# A nanobody against a zinc ribbon protein

A phenylalanine, flanked by an isoleucine and another phenylalanine, sits in a loop just beyond a helix of the target, a zinc ribbon domain-containing protein from *Duganella guangzhouensis*.

Target sequence: MRKCPSCAEVVKAEAVVCRFCQRELPAIEAPVKTQAQYEEEMLILMDKYSIFFDGFNYFYKKEKFPTFAAALEQAKAA

Starting nanobody: DVQLQASGGGSVQAGGSLRLSCVASQNISSIFQMGWYRQVPGSQRERVALIRRDETNYAGSVEGRFTISRDNAKNSIYLQMNNLKPEDSAVYYCRAFTRRDYWGQGTQVTVSS

Modelled complex:
Amino acid sequence: MRKCPSCAEVVKAEAVVCRFCQRELPAIEAPVKTQAQYEEEMLILMDKYSIFFDGFNYFYKKEKFPTFAAALEQAKAA
Amino acid sequence: DVQLQASGGGSVQAGGSLRLSCVASQNISSIFQMGWYRQVPGSQRERVALIRRDETNYAGSVEGRFTISRDNAKNSIYLQMNNLKPEDSAVYYCRAFTRRDYWGQGTQVTVSS
Repeated sequence: MRKCPSCAEVVKAEAVVCRFCQRELPAIEAPVKTQAQYEEEMLILMDKYSIFFDGFNYFYKKEKFPTFAAALEQAKAA
Repeated sequence: DVQLQASGGGSVQAGGSLRLSCVASQNISSIFQMGWYRQVPGSQRERVALIRRDETNYAGSVEGRFTISRDNAKNSIYLQMNNLKPEDSAVYYCRAFTRRDYWGQGTQVTVSS
């Protein structure tokens, strides 16, 4: 597993295209993190940036987002 | 496993108030996020209110009327529902987001006009 450098969504380490943003992925350059490590990092970021999850969508303040990456981008810009 | 017990539902006339309680079987300070959801027959469960530490998130339809809170000493979260409307009638469920997802049994809220 690795993060897409464009949208921060988690993809398979050997993927050549991100299935979330449709951009081409660079060659694997770093060790692959475990699923547990990615989940822990996501929870830390959700806590840091006040992002809520309702089981289907992510929320920053009153705004609804279909992906974590979209919610995170909005929260960082504020 | 986290066990959740919701209570406090009942019947009330429009404009009235109710307070729901949800007691967890383990220390809620270790639970990442908790919340209240509601469901009417034939529809999906919908988010009502979410809480994480001292931060909250509300559905627009209840903002200003409902307040979610927590009491770590009692391992409980609460939903104070004021100015109730007939459209608030539903089964209310509490939920705990941990590494796994846990739901309480529902408590019925009925608001008559």

All structures and binding changes here are computed, and none is measured in the lab. Numbering is sequential along each chain rather than by an antibody scheme. Substitutions are always in the binder, and each mutant is built on and compared with the running best.

## CDR1 and CDR2 at the helix and loop

Is F32N+T56F predicted to improve binding? These residues lie in CDR1 and CDR2 of the starting design, which has no reliable docking position.

Result: Yes, and both substitutions are kept. N32 rests on target L43 and hydrogen-bonds to target D47, while F56 only grazes target F52. A small amide plausibly suits this partly acidic helix face, though the credit cannot be divided.

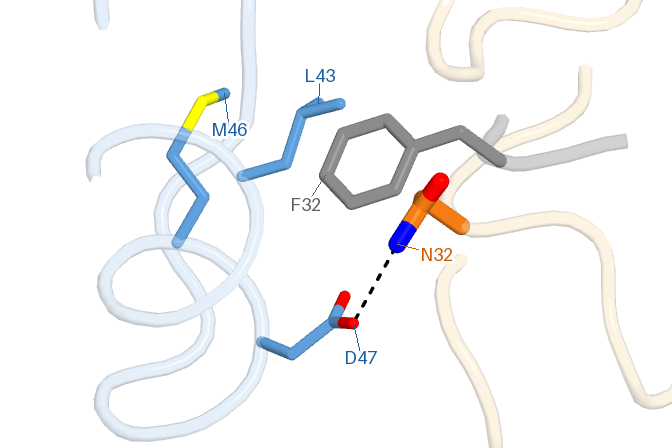
F32N near target L43, M46 and D47, with the old side chain gray, the new one orange and the target's residues blue. Throughout, dashed lines are the polar contacts of just the one model drawn; some don't hold up in repeat predictions, and the text doesn't count them.

Does Q33R show enhanced predicted affinity over the running best? Q33, in CDR1, lies against target F52 and hydrogen-bonds to the backbone of target F53.

Result: No, greatly diminished. The model cannot place the binder reliably. Arginine may be too long to reproduce glutamine's close fit to the backbone.

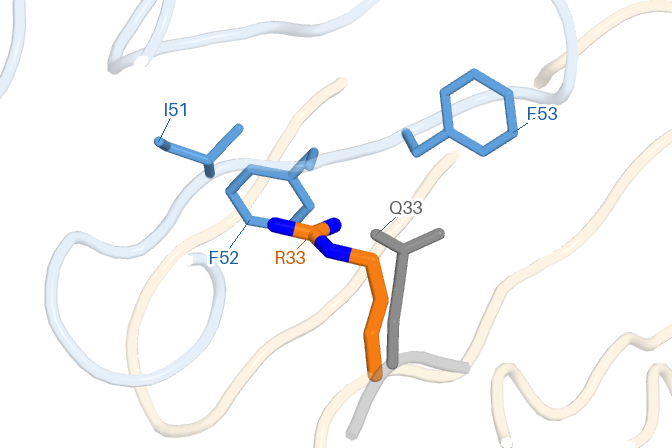
Q33R, laid onto the earlier design's pose, beside target I51, F52 and F53.

Is the modelled effect of N32H on affinity enhancing, neutral or detrimental? N32 touches target L43 and bonds to target D47.

Result: Detrimental. Histidine keeps these contacts, but others shift. Binder R53 gains a salt bridge to target D47, binder R99 trades target E40 for E39, and binder F97 leaves target M46. The larger ring may disturb the surrounding fit.

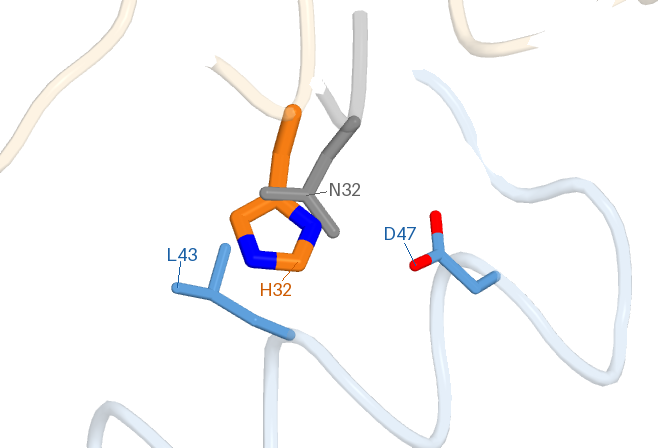
N32H beside target L43 and D47.

Is N32F+F56N expected to improve binding? N32 meets target L43 and D47, and F56 brushes target F52.

Result: No, predicted binding worsens and the docking becomes uncertain. Phenylalanine cannot supply the hydrogen bond to target D47, a likely cost, although position 56 may contribute.

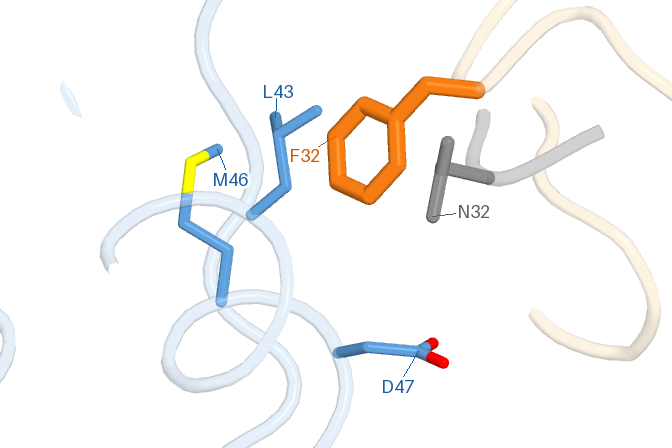
N32F near target L43, M46 and D47.

## Around the target's aromatic residues

Does N57S enhance predicted affinity over the running best? N57, in CDR2, leans on target F52.

Result: No, it falls sharply, and no dependable pose remains. Serine is probably too short to cover the ring as asparagine does.

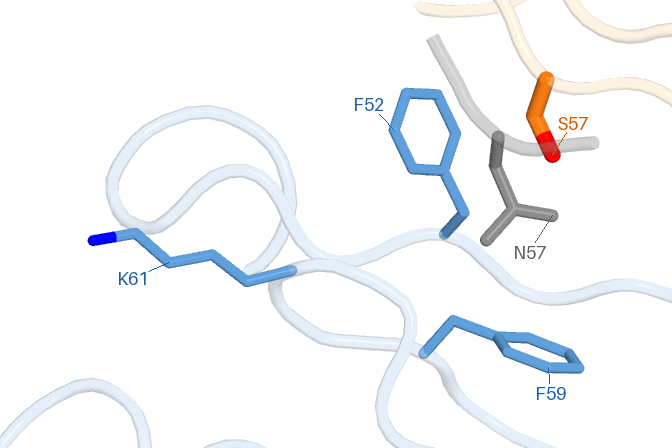
N57S near target F52, F59 and K61.

How does L50A+F56Y affect modelled affinity? In CDR2, L50 sits against target F52 and D54, while F56 skims target F52.

Result: It is strongly detrimental, leaving the binder's position unresolved. Alanine would remove much of the hydrophobic surface beside the ring, but the tyrosine's effect is not separated.

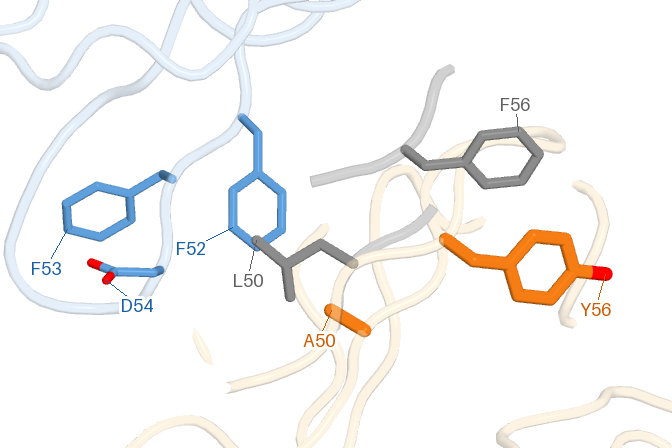
L50A+F56Y near target F52, F53 and D54.

Does Q33V+F97Y improve predicted binding? Q33 engages target F52 and the F53 backbone, and F97, in CDR3, rests on target L43, M46 and F53.

Result: No, it is far worse, with no trustworthy pose. Valine's side chain cannot hydrogen-bond, and tyrosine brings a hydroxyl to a hydrophobic patch. Either could be responsible.

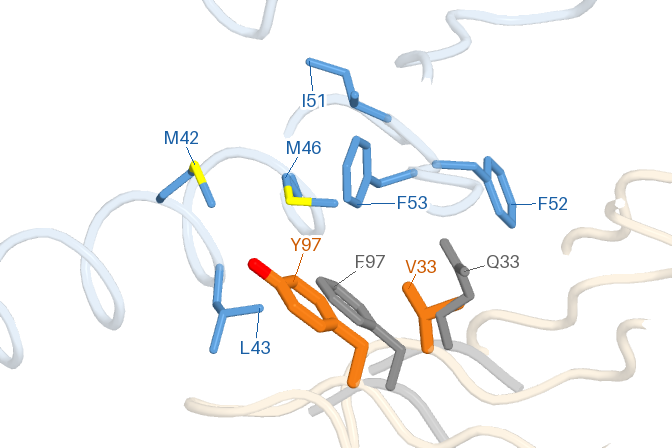
Q33V+F97Y near target M42, L43, M46, I51, F52 and F53.

## CDR1 and CDR2 beside polar target residues

Does N32K show enhanced computed affinity over the running best? N32 lies on target L43 and bonds to target D47.

Result: No, diminished, and the model loses confidence in the pose. Lysine complements aspartate in charge, but its length and flexibility may fit poorly here.

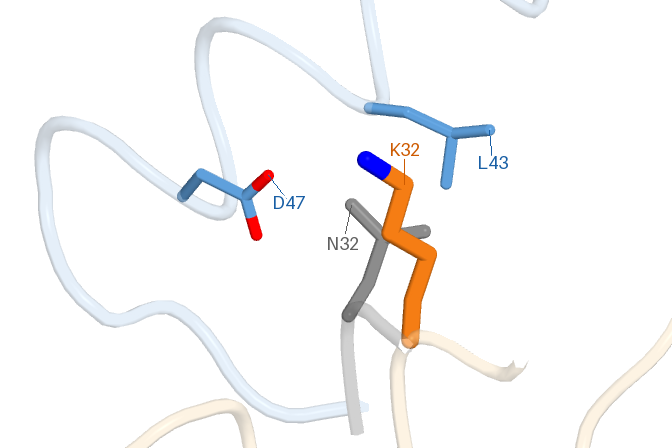
N32K near target L43 and D47.

How should the predicted effect of E55D on affinity be classified? E55, in CDR2, contacts target S50 and F52.

Result: Enhancing, and the substitution is carried forward. D55 retains those contacts and adds a hydrogen bond to target S50. The shorter side chain apparently holds the same charge at a better distance.

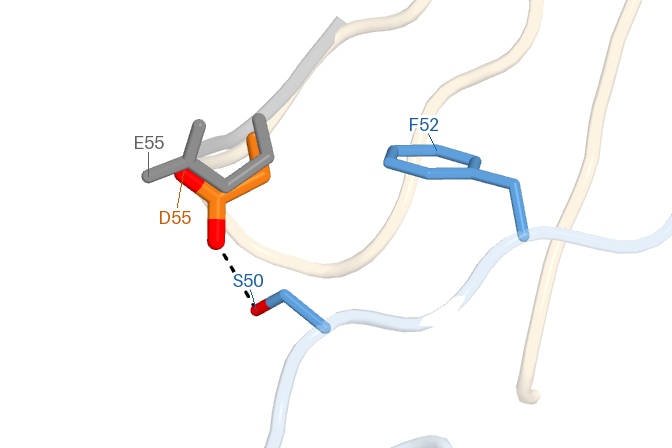
E55D beside target S50 and F52.

## CDR3 against the loop and helix

Is R95K predicted to improve binding? R95, at the base of CDR3, lightly touches target F53, D54 and G55.

Result: No, it makes binding worse. K95 still grazes target D54 and G55. Binder F97 shifts from target F53 to D54, binder Y37 leaves target D54, and binder R99 loses its salt bridge to target E40. The cost may lie in these indirect changes.

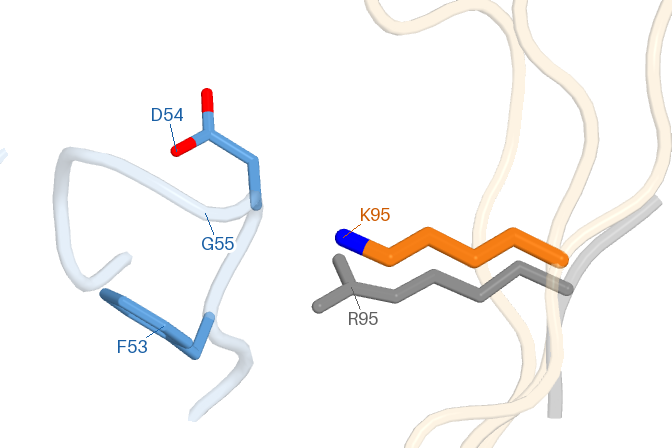
R95K near target F53, D54 and G55.

Does F97M enhance expected affinity over the running best? F97 spans target L43, M46 and F53.

Result: Yes, and this mutant becomes the running best. M97 keeps only target F53 as a partner, so the contacts do not explain the gain. A flexible hydrophobic chain may settle more easily than a ring.

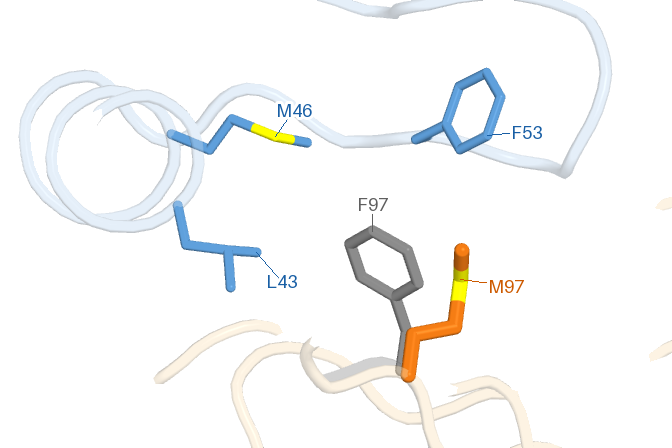
F97M near target L43, M46 and F53.

## Where CDR1 and CDR2 meet the site

Is N32G+D55E enhancing, neutral or detrimental to modelled affinity? N32 touches target L43 and bonds to D47, while D55 touches target F52 and bonds to S50.

Result: Detrimental. G32 hardly reaches target D47, and E55 keeps its packing without the hydrogen bond. Binder R53 gains a salt bridge to target D47, while binder R95 loses a bond to the target D54 backbone. The reversal at 55 probably costs what E55D gained, leaving glycine's share unknown.

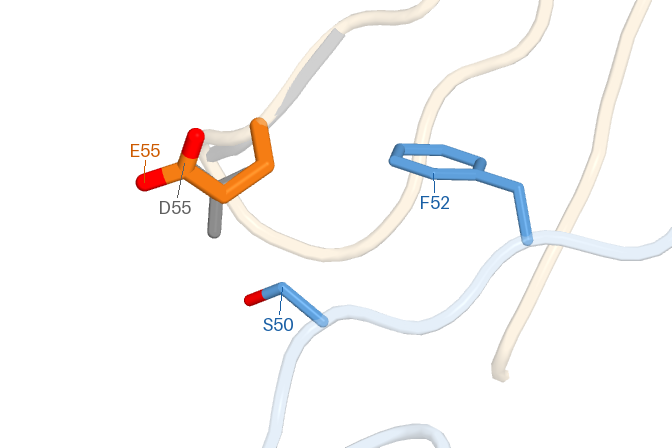
D55E beside target S50 and F52.

Does L50R improve predicted binding? L50 rests against target F52.

Result: No, it is much worse, and no convincing pose emerges. A long, charged side chain is probably a poor replacement for leucine's compact hydrophobic surface.

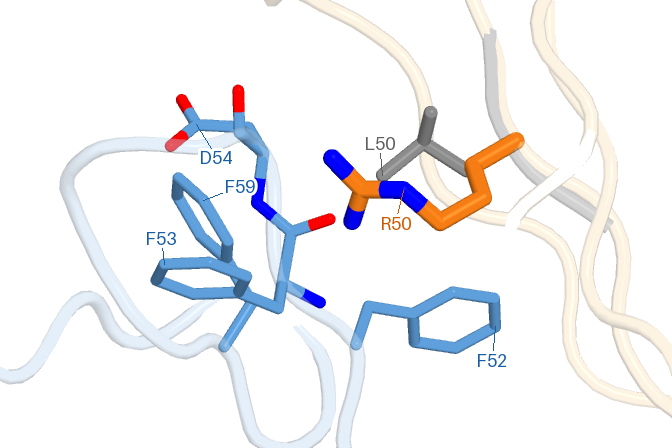
L50R, laid onto the earlier design's pose, near target F52, F53, D54 and F59.

Does N32F+I51F show enhanced computed affinity over the running best? N32 engages target L43 and D47, and I51, in CDR2, just reaches target F52.

Result: No, greatly diminished, with uncertain docking. Position 32 again loses its hydrogen-bonding group, and a ring at 51 could distort CDR2. This mutant cannot distinguish the two effects.

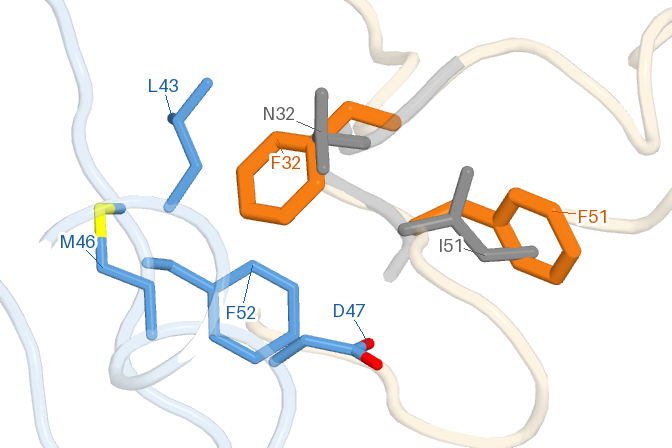
N32F+I51F near target L43, M46, D47 and F52.

## The bases of CDR3 and CDR2

How does R95Q affect predicted affinity? In the running best, R95 hydrogen-bonds to the backbone of target D54.

Result: It is enhancing, and the substitution is kept. Q95 has no persistent target contact, so direct interactions do not account for the gain. Since lysine does worse than arginine and glutamine better, a neutral side chain may suit this position.

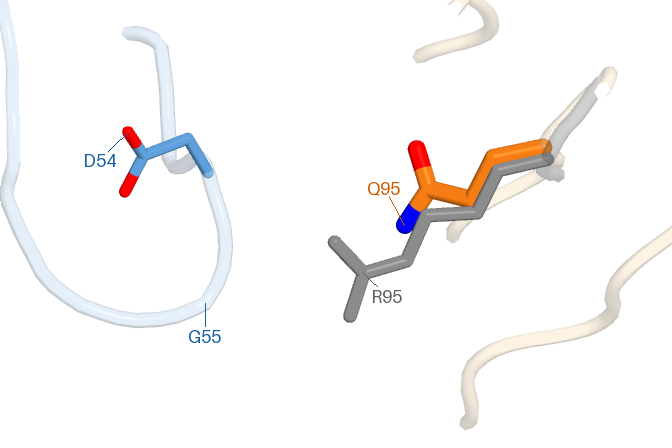
R95Q near target D54 and G55.

Is L50Y predicted to improve binding? L50 still lies against target F52.

Result: No, it is far worse, and the binder has no reliable placement. Together with the alanine and arginine mutants, this suggests a snug space suited to a medium-sized hydrophobic residue.

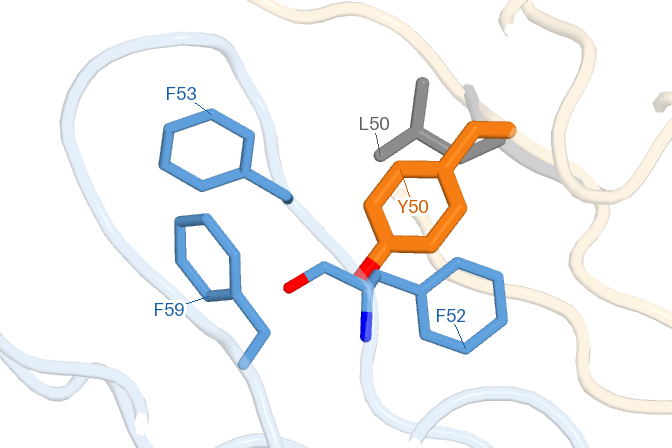
L50Y, laid onto the earlier design's pose, near target F52, F53 and F59.

## What this target wants

The best design carries F32N+E55D+T56F+R95Q+F97M. It is predicted to bind far better than the start, with a confidently modelled interface.

Final sequence: DVQLQASGGGSVQAGGSLRLSCVASQNISSINQMGWYRQVPGSQRERVALIRRDDFNYAGSVEGRFTISRDNAKNSIYLQMNNLKPEDSAVYYCQAMTRRDYWGQGTQVTVSS

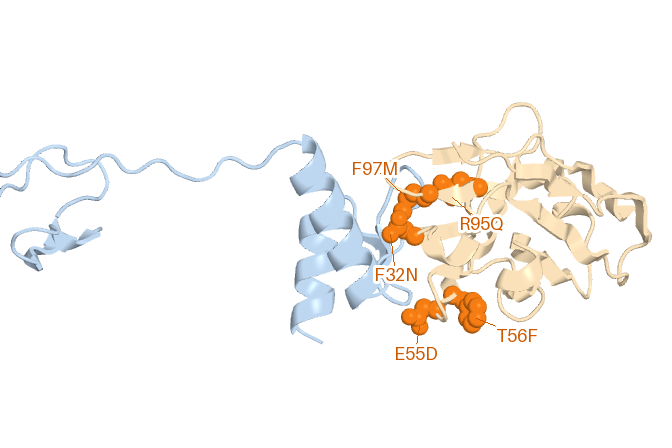
The whole final complex, with the target pale blue, the binder pale orange and the side chains that differ from the start as orange spheres.

The predictions favor surrounding target F52 with binder Q33, L50, R52, D55 and N57. Position 50 prefers leucine, while short polar side chains pair packing with hydrogen bonds: Q33 to the target F53 backbone, D55 to target S50, and N57 to the target K61 backbone.

At the helix, they favor asparagine at binder position 32, against target L43 and D47. In CDR3, they favor flexible, hydrophobic methionine at 97, against target F53, and neutral glutamine at 95.

Salt bridges complete the modelled interface, joining binder R52 to target D47, binder R99 to target E39, and framework R47 and E63 to target D54 and K62, respectively. Framework Y37 also rests on target D54. None of these binder positions is varied, so their importance is inferred from the structure alone.

The predictions disfavor arginine or tyrosine at binder position 50, arginine at 33, serine at 57, glutamate at 55, histidine or lysine at 32, and lysine at 95. Extra positive charge is no shortcut, even near the target's acidic residues. Side-chain size and hydrogen-bond geometry appear to matter more.